Nanobody substitutions against a bacterial AIG2-like protein

The nanobody covers a patch of beta strands and a nearby helix and loop on its target, a bacterial gamma-glutamylcyclotransferase AIG2-like domain-containing protein. All structures and binding effects here are computed, not measured.

Target sequence: MIKIHYFYFMRVDFMSKTYTEKLFSYGTLRYEKVQIANFGRKMQGQEDVLQGFKLTTIEIKNSAVVATSGDNFHPIISYTGNPSDKVPGIVFTISKEELAQADKYEVSEYKRVNVKLNSGVNAWVYINAQDLYGNNQAKS

Starting nanobody: EVQLVESGGGVVQPGGSLRLSCVASRILPSSKMMAWYRQTPGNQRDWLATIFSSGSQFYADSVKGRFTVSRDNAKNTVYLQMNSLRPEDTALYYCRDETNDYWGQGTLVTVSS

Modelled complex:
């Protein structure tokens, strides 16, 4: 009886998920097919804006990423510091495990940094890996 | 189940104007971002404008000041008002539900002298 009670308690704690991470997506991670492929679920999110960055396009050569997204050309952002430069997107609440999976999905042309969105939310975002922005940020 | 249908394309002289419409068969609860794209043959689709459900508008530099995106929620319709058209604006124009990843079939805009 005590063994079954402890096992049930441990099993409940072990299986609980904590959705503590904010991810701002301006690209293919917004799409249901990419979310299902990488997270096994459709996600809900909120409109938000990232200032000081400018969106361009990059050719993705990774065949698995292209097959999942359906496009060779993906959006990518670089820091400009100009407040008139704005990137519209969606902020999602995800787990640390899901964030790690997003890191695997995003190719080496991207790096993950922390930013403050126009709403005041602090969020993760994938930017141009060659960008100097965020190089001094503590890694979480 | 959601269909996006663009209309309003056609032939126009340089300096002219067109208004594109995009009618959704219904608005999904999560359809918070709507956008316009265009594509020329052999090229990727280029983002032009985004409108949030709040009405906030965002534009690519190439069209800023010439194009205006708007929406009429009562009609399930998104518009693109295109002014001061140039030959390089000739393209197939697409409406997109950016939240749910639905595309329209496109409407052709030709700007020729």
């Amino acid at each position: 009886m005590i063994k079954i009670h402890y096992f049930y308690f441990m099993r409940v704690d072990f299986m609980s998920k904590t959705y503590t991470e904010k991810l701002f997506s301006y690209g293919t991670l917004r799409y249901e097919k990419v979310q299902i492929a990488n997270f096994g679920r459709k996600m809900q999110g909120q409109e938000d804006v990232l200032q000081g960055f400018k969106l361009t396009t990059i050719e993705i050569k990774n065949s698995a990423v292209v097959a999942t997204s359906g496009d060779n050309f993906h959006p990518i952002i670089s820091y400009t510091g100009n407040p008139s430069d704005k990137v519209p997107g969606i902020v999602f609440t995800i787990s640390k495990e899901e964030l790690a999976q997003a890191d695997k999905y995003e190719v080496s042309e991207y790096k993950r940094v922390n930013v403050k969105l126009n709403s005041g939310v602090n969020a993760w975002v994938y930017i141009n890996a060659q960008d100097l922005y965020g190089n001094n940020q503590a890694k979480s | 189940e959601v269909q996006l249908v663009e209309s309003g394309g056609g032939v126009v002289q340089p300096g002219g104007s067109l208004r594109l419409s995009c009618v959704a068969s219904r608005i999904l609860p999560s359809s918070k971002m709507m956008a316009w794209y265009r594509q020329t043959p052999g090229n990727q689709r280029d983002w032009l404008a985004t409108i949030f459900s709040s009405g906030s508008q965002f534009y690519a530099d190439s069209v800023k000041g010439r194009f205006t995106v708007s929406r009429d929620n009562a009609k399930n319709t998104v518009y693109l008002q295109m002014n001061s058209l140039r030959p390089e604006d000739t393209a197939l124009y697409y409406c997109r539900d950016e939240t749910n990843d639905y595309w329209g079939q496109g409407t052709l805009v030709t700007v020729s002298s």

Numbering is sequential along each chain, without an antibody scheme. Every substitution is in the binder, and each variant is built on and compared with the incumbent, the best design so far.

Problem: Binder Met33 (CDR1) lies against target Pro88, Gly89 and Ile90. In CDR2, Thr50 touches target Pro88 and Phe52 covers target Glu47, Asp48, Val49 and Pro88, while Glu98 (CDR3) forms a salt bridge with target Arg30. Do Met33Ala, Thr50Arg, Phe52Glu and Glu98Asp improve recognition?

Solution: No, predicted recognition worsens sharply, and no reliable binding arrangement emerges. Shrinking or charging the side chains around target Pro88 probably undermines a nonpolar patch.

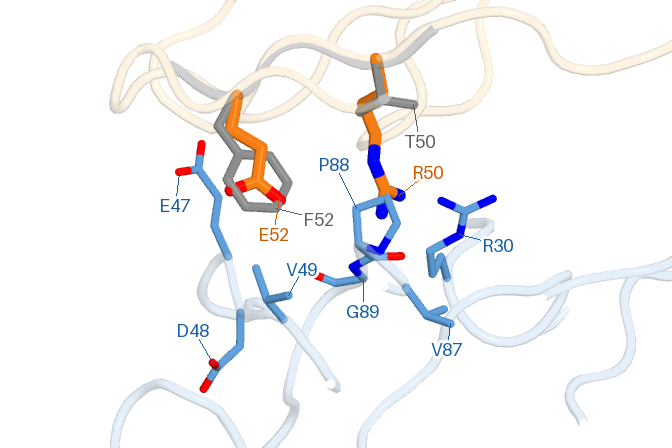
Phe52Glu and Thr50Arg, laid onto the incumbent's pose near target Glu47, Val49 and Pro88, with old side chains gray, new ones orange and target residues blue. Each close-up shows one of several predicted models, with close polar atoms joined by dashes; a bond that most other predictions lack is treated as absent in the text.

Problem: Binder Lys32 (CDR1) rests on target Glu47. I need a binder at least as good as the incumbent. Does Lys32Arg clear that bar?

Solution: Yes, it is predicted to surpass it, and becomes the incumbent. Arg32 only grazes target Glu47, and binder Phe58 leaves target Lys86, so the contacts do not explain the gain.

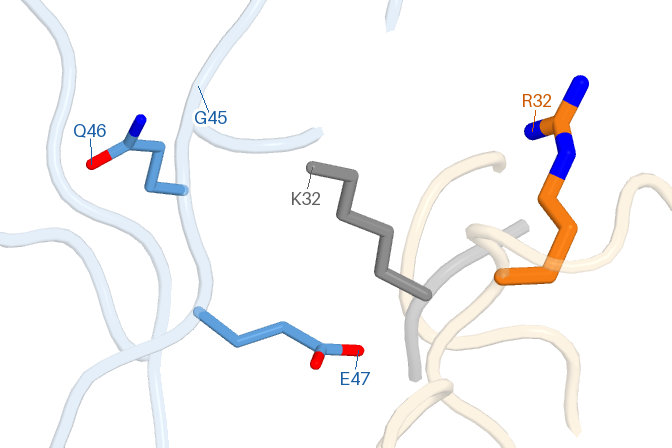
Lys32Arg beside target Gly45, Gln46 and Glu47.

Problem: Binder Glu98 pairs with target Arg30, and Asp101 (CDR3) leans on target Tyr31. So if I introduce Glu98Asp and Asp101Gly, does binding go down?

Solution: Yes, predicted binding drops. Asp98 keeps the salt bridge and adds a backbone hydrogen bond, while Gly101 scarcely reaches target Tyr31. Their effects cannot be separated here.

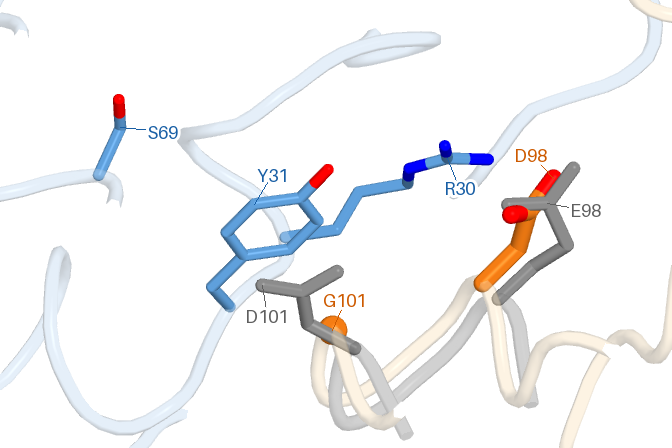
Glu98Asp and Asp101Gly near target Arg30 and Tyr31.

Problem: Binder Leu28 and Ser30 (CDR1) make no lasting contact, whereas Glu98 and Asp101 meet target Arg30 and Tyr31. Do Leu28Ile, Ser30Gly, Glu98Asp and Asp101Asn improve recognition?

Solution: No, modelled recognition is far poorer, with no dependable pose. Altering both loops may disturb their shapes.

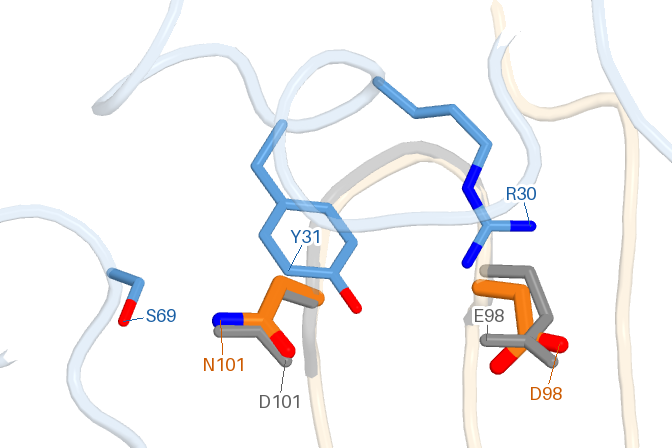
Asp101Asn and Glu98Asp, laid onto the incumbent's pose near target Arg30 and Tyr31.

Problem: Binder Phe52 and Phe58 (CDR2) share target Val49 and Pro88, Thr99 (CDR3) skims the target around Arg30 and Ile90, and Asp101 meets target Tyr31. Can a variant with Phe52Leu, Phe58Leu, Thr99Val and Asp101Glu match the incumbent?

Solution: No, it is predicted to fall far short. Leu58 and Glu101 reach additional residues and Val99 stays peripheral, but Leu52 retains only target Glu47. Leucine may be too small to replace that broad aromatic ring.

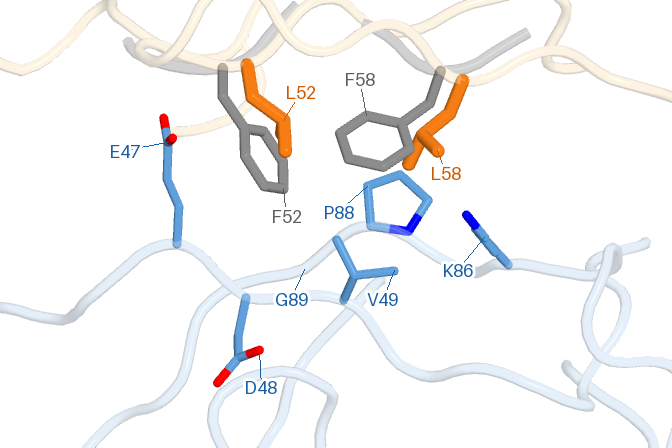
Phe52Leu and Phe58Leu near target Glu47, Val49, Lys86 and Pro88.

Problem: Binder Thr50 and Phe58 touch target Pro88, Ser54 (CDR2) brushes target Glu47, and Glu98 pairs with target Arg30. If I introduce Thr50Leu, Ser54Tyr, Phe58Lys and Glu98Trp, does binding go down?

Solution: Yes, computed binding drops steeply and the placement becomes uncertain. Removing both an aromatic ring and the acidic partner of target Arg30 plausibly contributes.

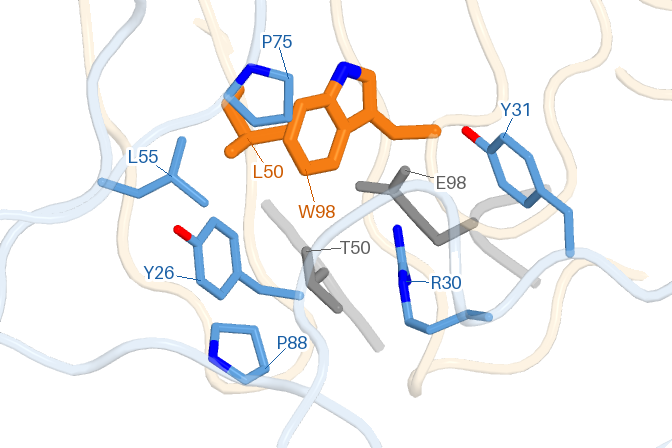
Glu98Trp and Thr50Leu near target Arg30, Tyr31 and Pro88.

Problem: Binder Ser31 (CDR1) and Ser54 graze target Glu47, Phe58 covers target Val49 and Pro88, and Arg96 (CDR3) hydrogen-bonds to target Tyr31. Do Ser31Arg, Ser54Arg, Phe58Glu and Arg96Val improve recognition?

Solution: No, predicted recognition is much worse, without a trustworthy pose. Glutamate probably suits the nonpolar patch poorly, and valine cannot supply arginine's side-chain hydrogen bond.

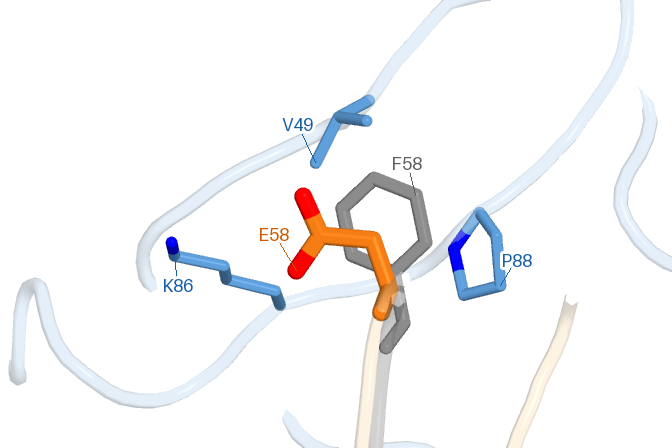
Phe58Glu near target Val49, Lys86 and Pro88.

Problem: Binder Arg32 brushes target Glu47, Ser56 (CDR2) has no steady partner, Thr99 skims the target around Arg30, and Asp101 meets target Tyr31. Does a variant with Arg32Ile, Ser56Trp, Thr99Asp and Asp101Gly reach the incumbent's standard?

Solution: Yes, it is predicted to surpass it by far, and all four substitutions carry forward. Ile32 settles against target Glu47 and Ile90 and Trp56 against target Val49, while Asp99 and Gly101 touch only lightly. New hydrogen bonds join binder Ser54 to target Glu47, Glu98 to target Arg30, and Asn100 to the target's Glu32 backbone, although binder Ser53 and Asp61 lose polar contacts. Added nonpolar packing and better-seated loops may share the credit.

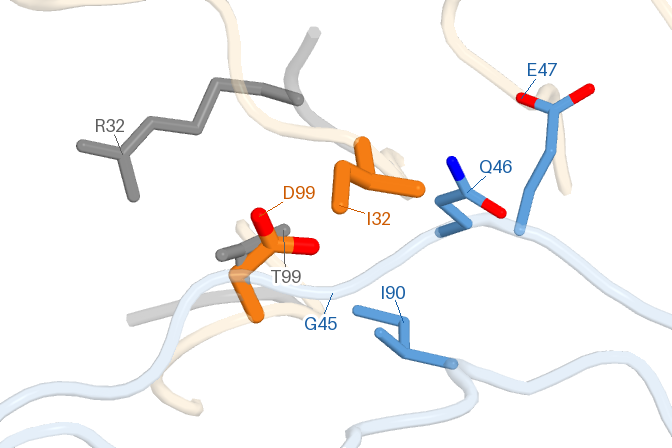
Arg32Ile and Thr99Asp, with target Gln46, Glu47 and Ile90.

Problem: Binder Asp99 only skims target Arg30, Tyr31, Glu32 and Ile90. So if I introduce Asp99Leu, does binding go down?

Solution: Yes, predicted binding drops heavily. Leu99 presses on target Arg30 and bonds backbone to backbone with target Tyr31, but binder Asn100 loses its hydrogen bond, and Ile32 and Phe52 lose some packing. Closer contact here seems to unseat other residues.

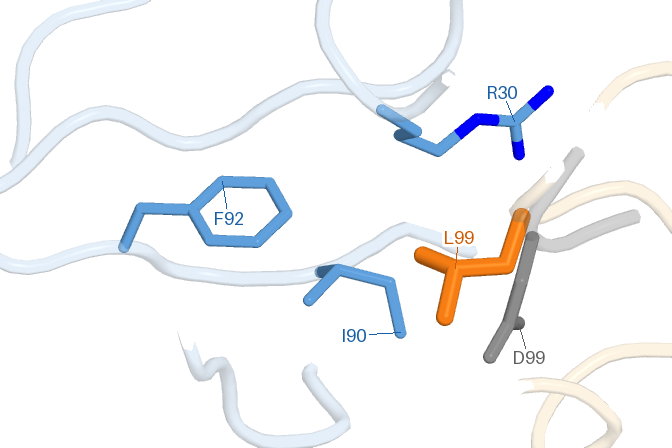
Asp99Leu near target Arg30, Ile90 and Phe92.

Problem: Binder Phe52 spans target Glu47, Val49 and Pro88, and Ser54 hydrogen-bonds to target Glu47. Do Phe52Thr and Ser54Arg improve recognition?

Solution: No, modelled recognition worsens greatly. Thr52 hydrogen-bonds to target Glu47 but abandons the nonpolar patch, Arg54 merely rests on that glutamate, and binder Asn100 loses its bond. Polar contacts gained elsewhere apparently cannot compensate.

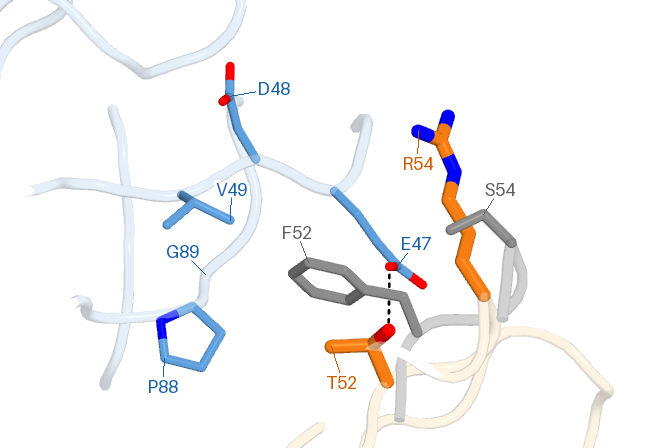
Phe52Thr and Ser54Arg near target Glu47, Val49 and Pro88.

Problem: Binder Ile32 sits against target Glu47 and Ile90. Is Ile32Thr at least as good as the incumbent?

Solution: No, it is predicted to fall far short. Thr32 holds no steady contact, binder Phe52 leaves target Val49, and Asn100 loses its bond. Threonine is branched like isoleucine, but probably too small and polar here.

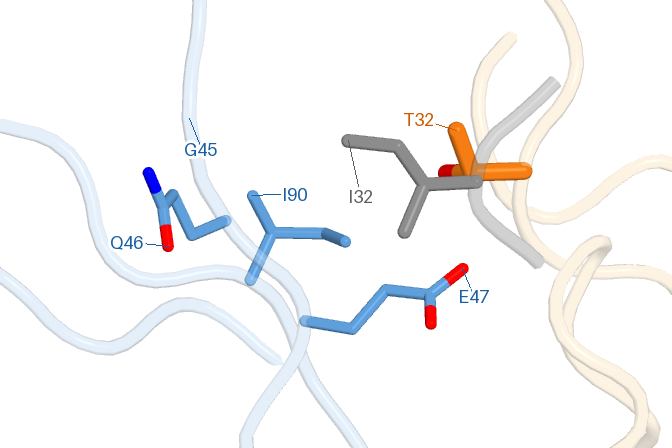
Ile32Thr near target Glu47 and Ile90.

Problem: Binder Ser54 hydrogen-bonds to target Glu47. Arg96 bonds to target Tyr31, close to the like charge of target Arg30. If I introduce Ser54Gly and Arg96Asn, does binding go down?

Solution: Yes, computed binding drops sharply, leaving no convincing pose. Losing the serine hydroxyl and arginine's reach may outweigh any relief from repulsion.

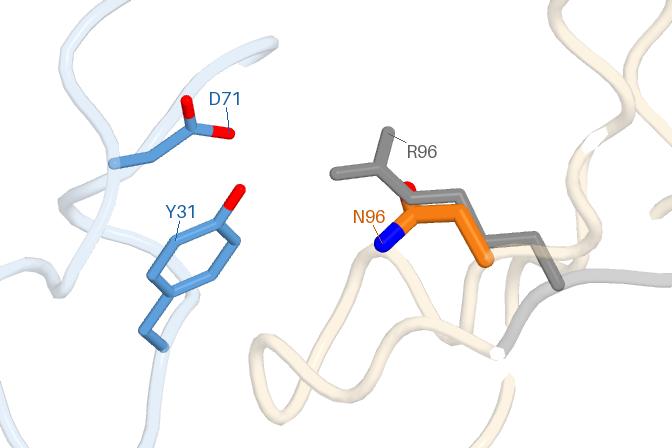
Arg96Asn near target Tyr31 and Asp71.

Problem: Binder Ser53 (CDR2) grazes target Glu47, and Trp56 lies on target Val49. Do Ser53Val and Trp56Leu improve recognition?

Solution: Yes, predicted recognition improves, and this variant becomes the incumbent. The Val53 backbone hydrogen-bonds to target Glu47, while Leu56 only brushes target Val49. Valine may steady the loop, and tryptophan's packing appears dispensable.

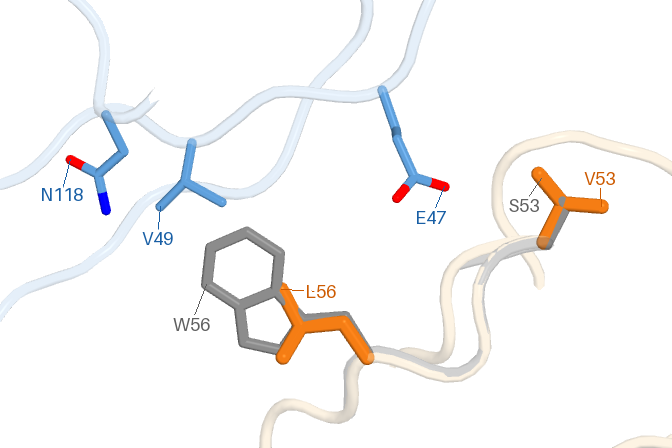
Trp56Leu and Ser53Val near target Glu47 and Val49.

Problem: Binder Glu98 holds target Arg30 by a salt bridge and a backbone hydrogen bond. Does Glu98Asp alone meet the incumbent's standard?

Solution: No, it is predicted to fall short. Asp98 keeps only the backbone bond, and binder Val53 loses its bond to target Glu47. Aspartate can form the bridge in other variants, so its shorter reach may strain the fit rather than forbid pairing.

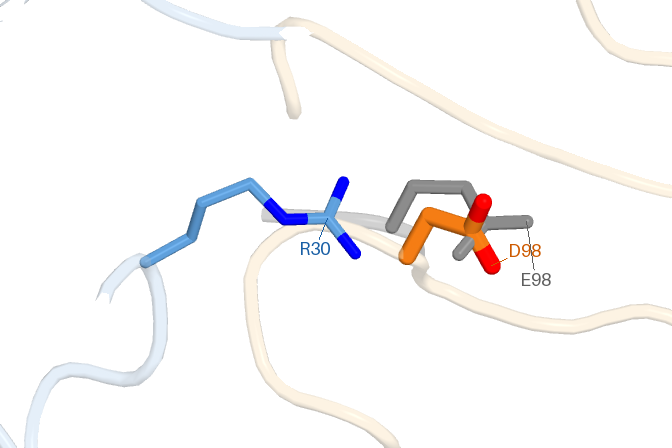
Glu98Asp beside target Arg30.

Problem: Binder Asp99 skims target Arg30, Tyr31 and Ile90, and Asn100 (CDR3) bonds to the target's Glu32 backbone. If I introduce Asp99Asn and Asn100Tyr, does binding go down?

Solution: Yes, predicted binding drops steeply. Asn99 meets target Ile90, and Tyr100 lies against target Glu32 and Lys42, bonding to the former through its backbone. These fuller contacts do not explain the loss, though removing an acid near target Arg30 might.

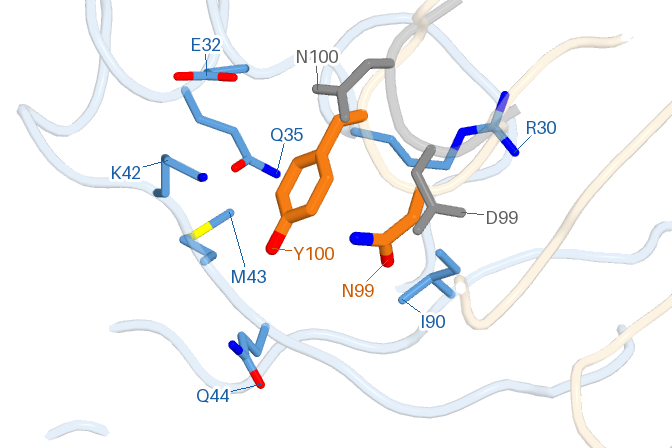
Asn100Tyr and Asp99Asn near target Arg30, Glu32, Lys42 and Ile90.

Problem: Binder Ile32 touches target Glu47 and Ile90, Val53 and Ser54 bond to that glutamate, and Gly101 grazes target Tyr31. Do Ile32Leu, Val53Gln, Ser54Thr and Gly101Ala improve recognition?

Solution: No, modelled recognition is far worse. Leu32 and Gln53 preserve their contacts, Ala101 meets target Tyr31, and new salt bridges form. However, position 54 loses its backbone bond and binder Asn100 lets go of target Glu32, suggesting a subtly shifted fit.

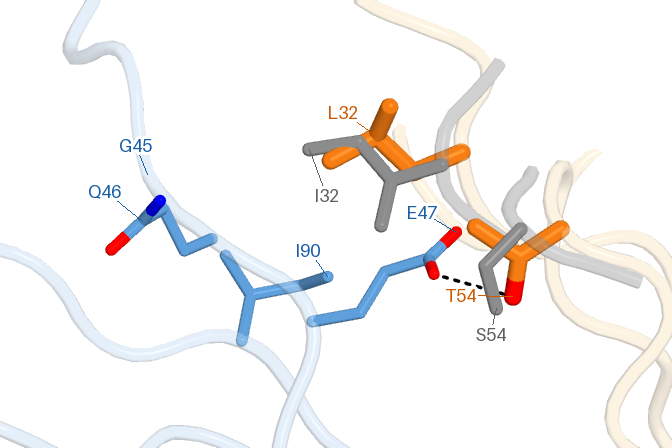
Ile32Leu and Ser54Thr near target Glu47 and Ile90.

Problem: Binder Val53 bonds to target Glu47, Leu56 brushes target Val49, Glu98 pairs with target Arg30, and Gly101 grazes target Tyr31. Does a variant with Val53Ser, Leu56Arg, Glu98Asp and Gly101Asn equal the incumbent?

Solution: No, it is predicted to fall short. Ser53 and Asp98 keep their partners and Asn101 meets target Tyr31, but Arg56 approaches target Lys86 and binder Asn100 loses its bond. Repulsion between the positive charges may contribute.

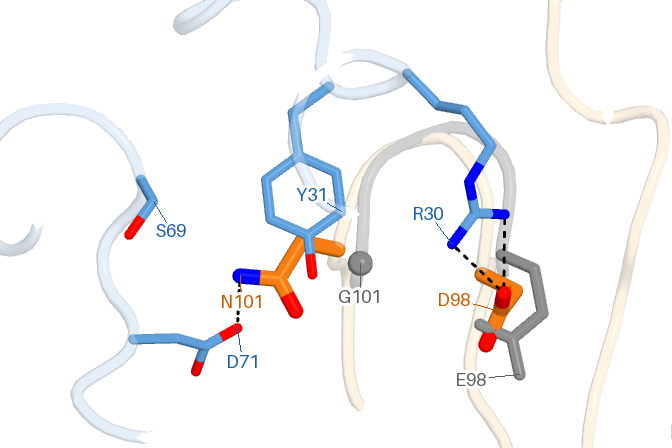
Glu98Asp and Gly101Asn near target Arg30 and Tyr31.

Problem: Binder Met33 covers target Pro88, Gly89 and Ile90, and Asn100 bonds to the target's Glu32 backbone. So if I introduce Met33Leu and Asn100Gln, does binding go down?

Solution: Yes, predicted binding drops. Both new residues keep those contacts, and Gln100 adds packing against target Glu32, so the contacts leave the decline unexplained.

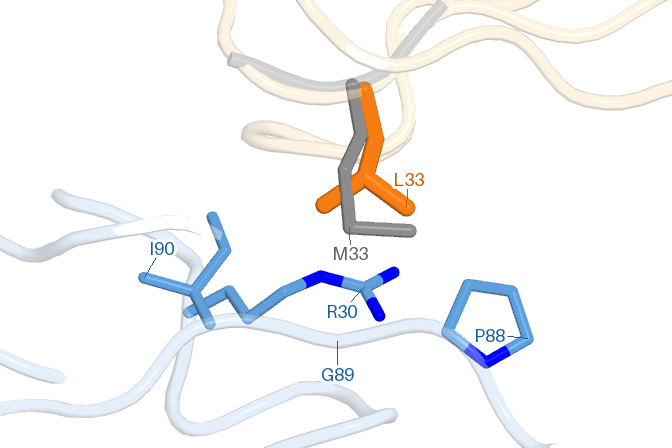
Met33Leu near target Pro88, Gly89 and Ile90.

The best design overall carries Lys32Ile, Ser53Val, Ser56Leu, Thr99Asp and Asp101Gly. It is predicted to bind far better than the start, with a confidently modelled interface.

Final nanobody: EVQLVESGGGVVQPGGSLRLSCVASRILPSSIMMAWYRQTPGNQRDWLATIFVSGLQFYADSVKGRFTVSRDNAKNTVYLQMNSLRPEDTALYYCRDEDNGYWGQGTLVTVSS

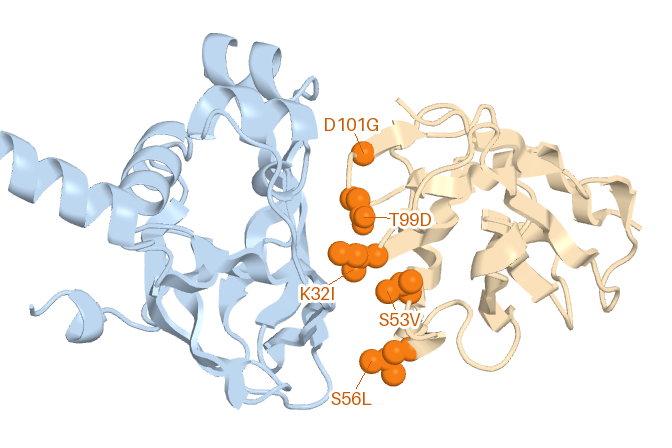
The whole final complex, with the target pale blue, the binder pale orange and side chains that differ from the start as orange spheres.

The predictions favor nonpolar cover over target Val49, Pro88 and Ile90, supplied by binder Ile32, Met33, Phe52 and Phe58, with small Thr50 alongside. Around target Glu47 they favor hydrogen bonds from the binder's Val53 backbone and a compact Ser54. In CDR3 they favor Glu98 for target Arg30, Arg96 for target Tyr31, Asn100 for the target's Glu32 backbone, and a lightly touching Asp99.

Single substitutions argue against threonine at binder position 32, aspartate at 98 and leucine at 99. Combined substitutions suggest, less firmly, avoiding the loss of either CDR2 phenylalanine or a positive charge near target Lys86. Extra contacts often accompany weaker predicted binding, so the predictions favor preserving the existing fit over simply touching more of the target.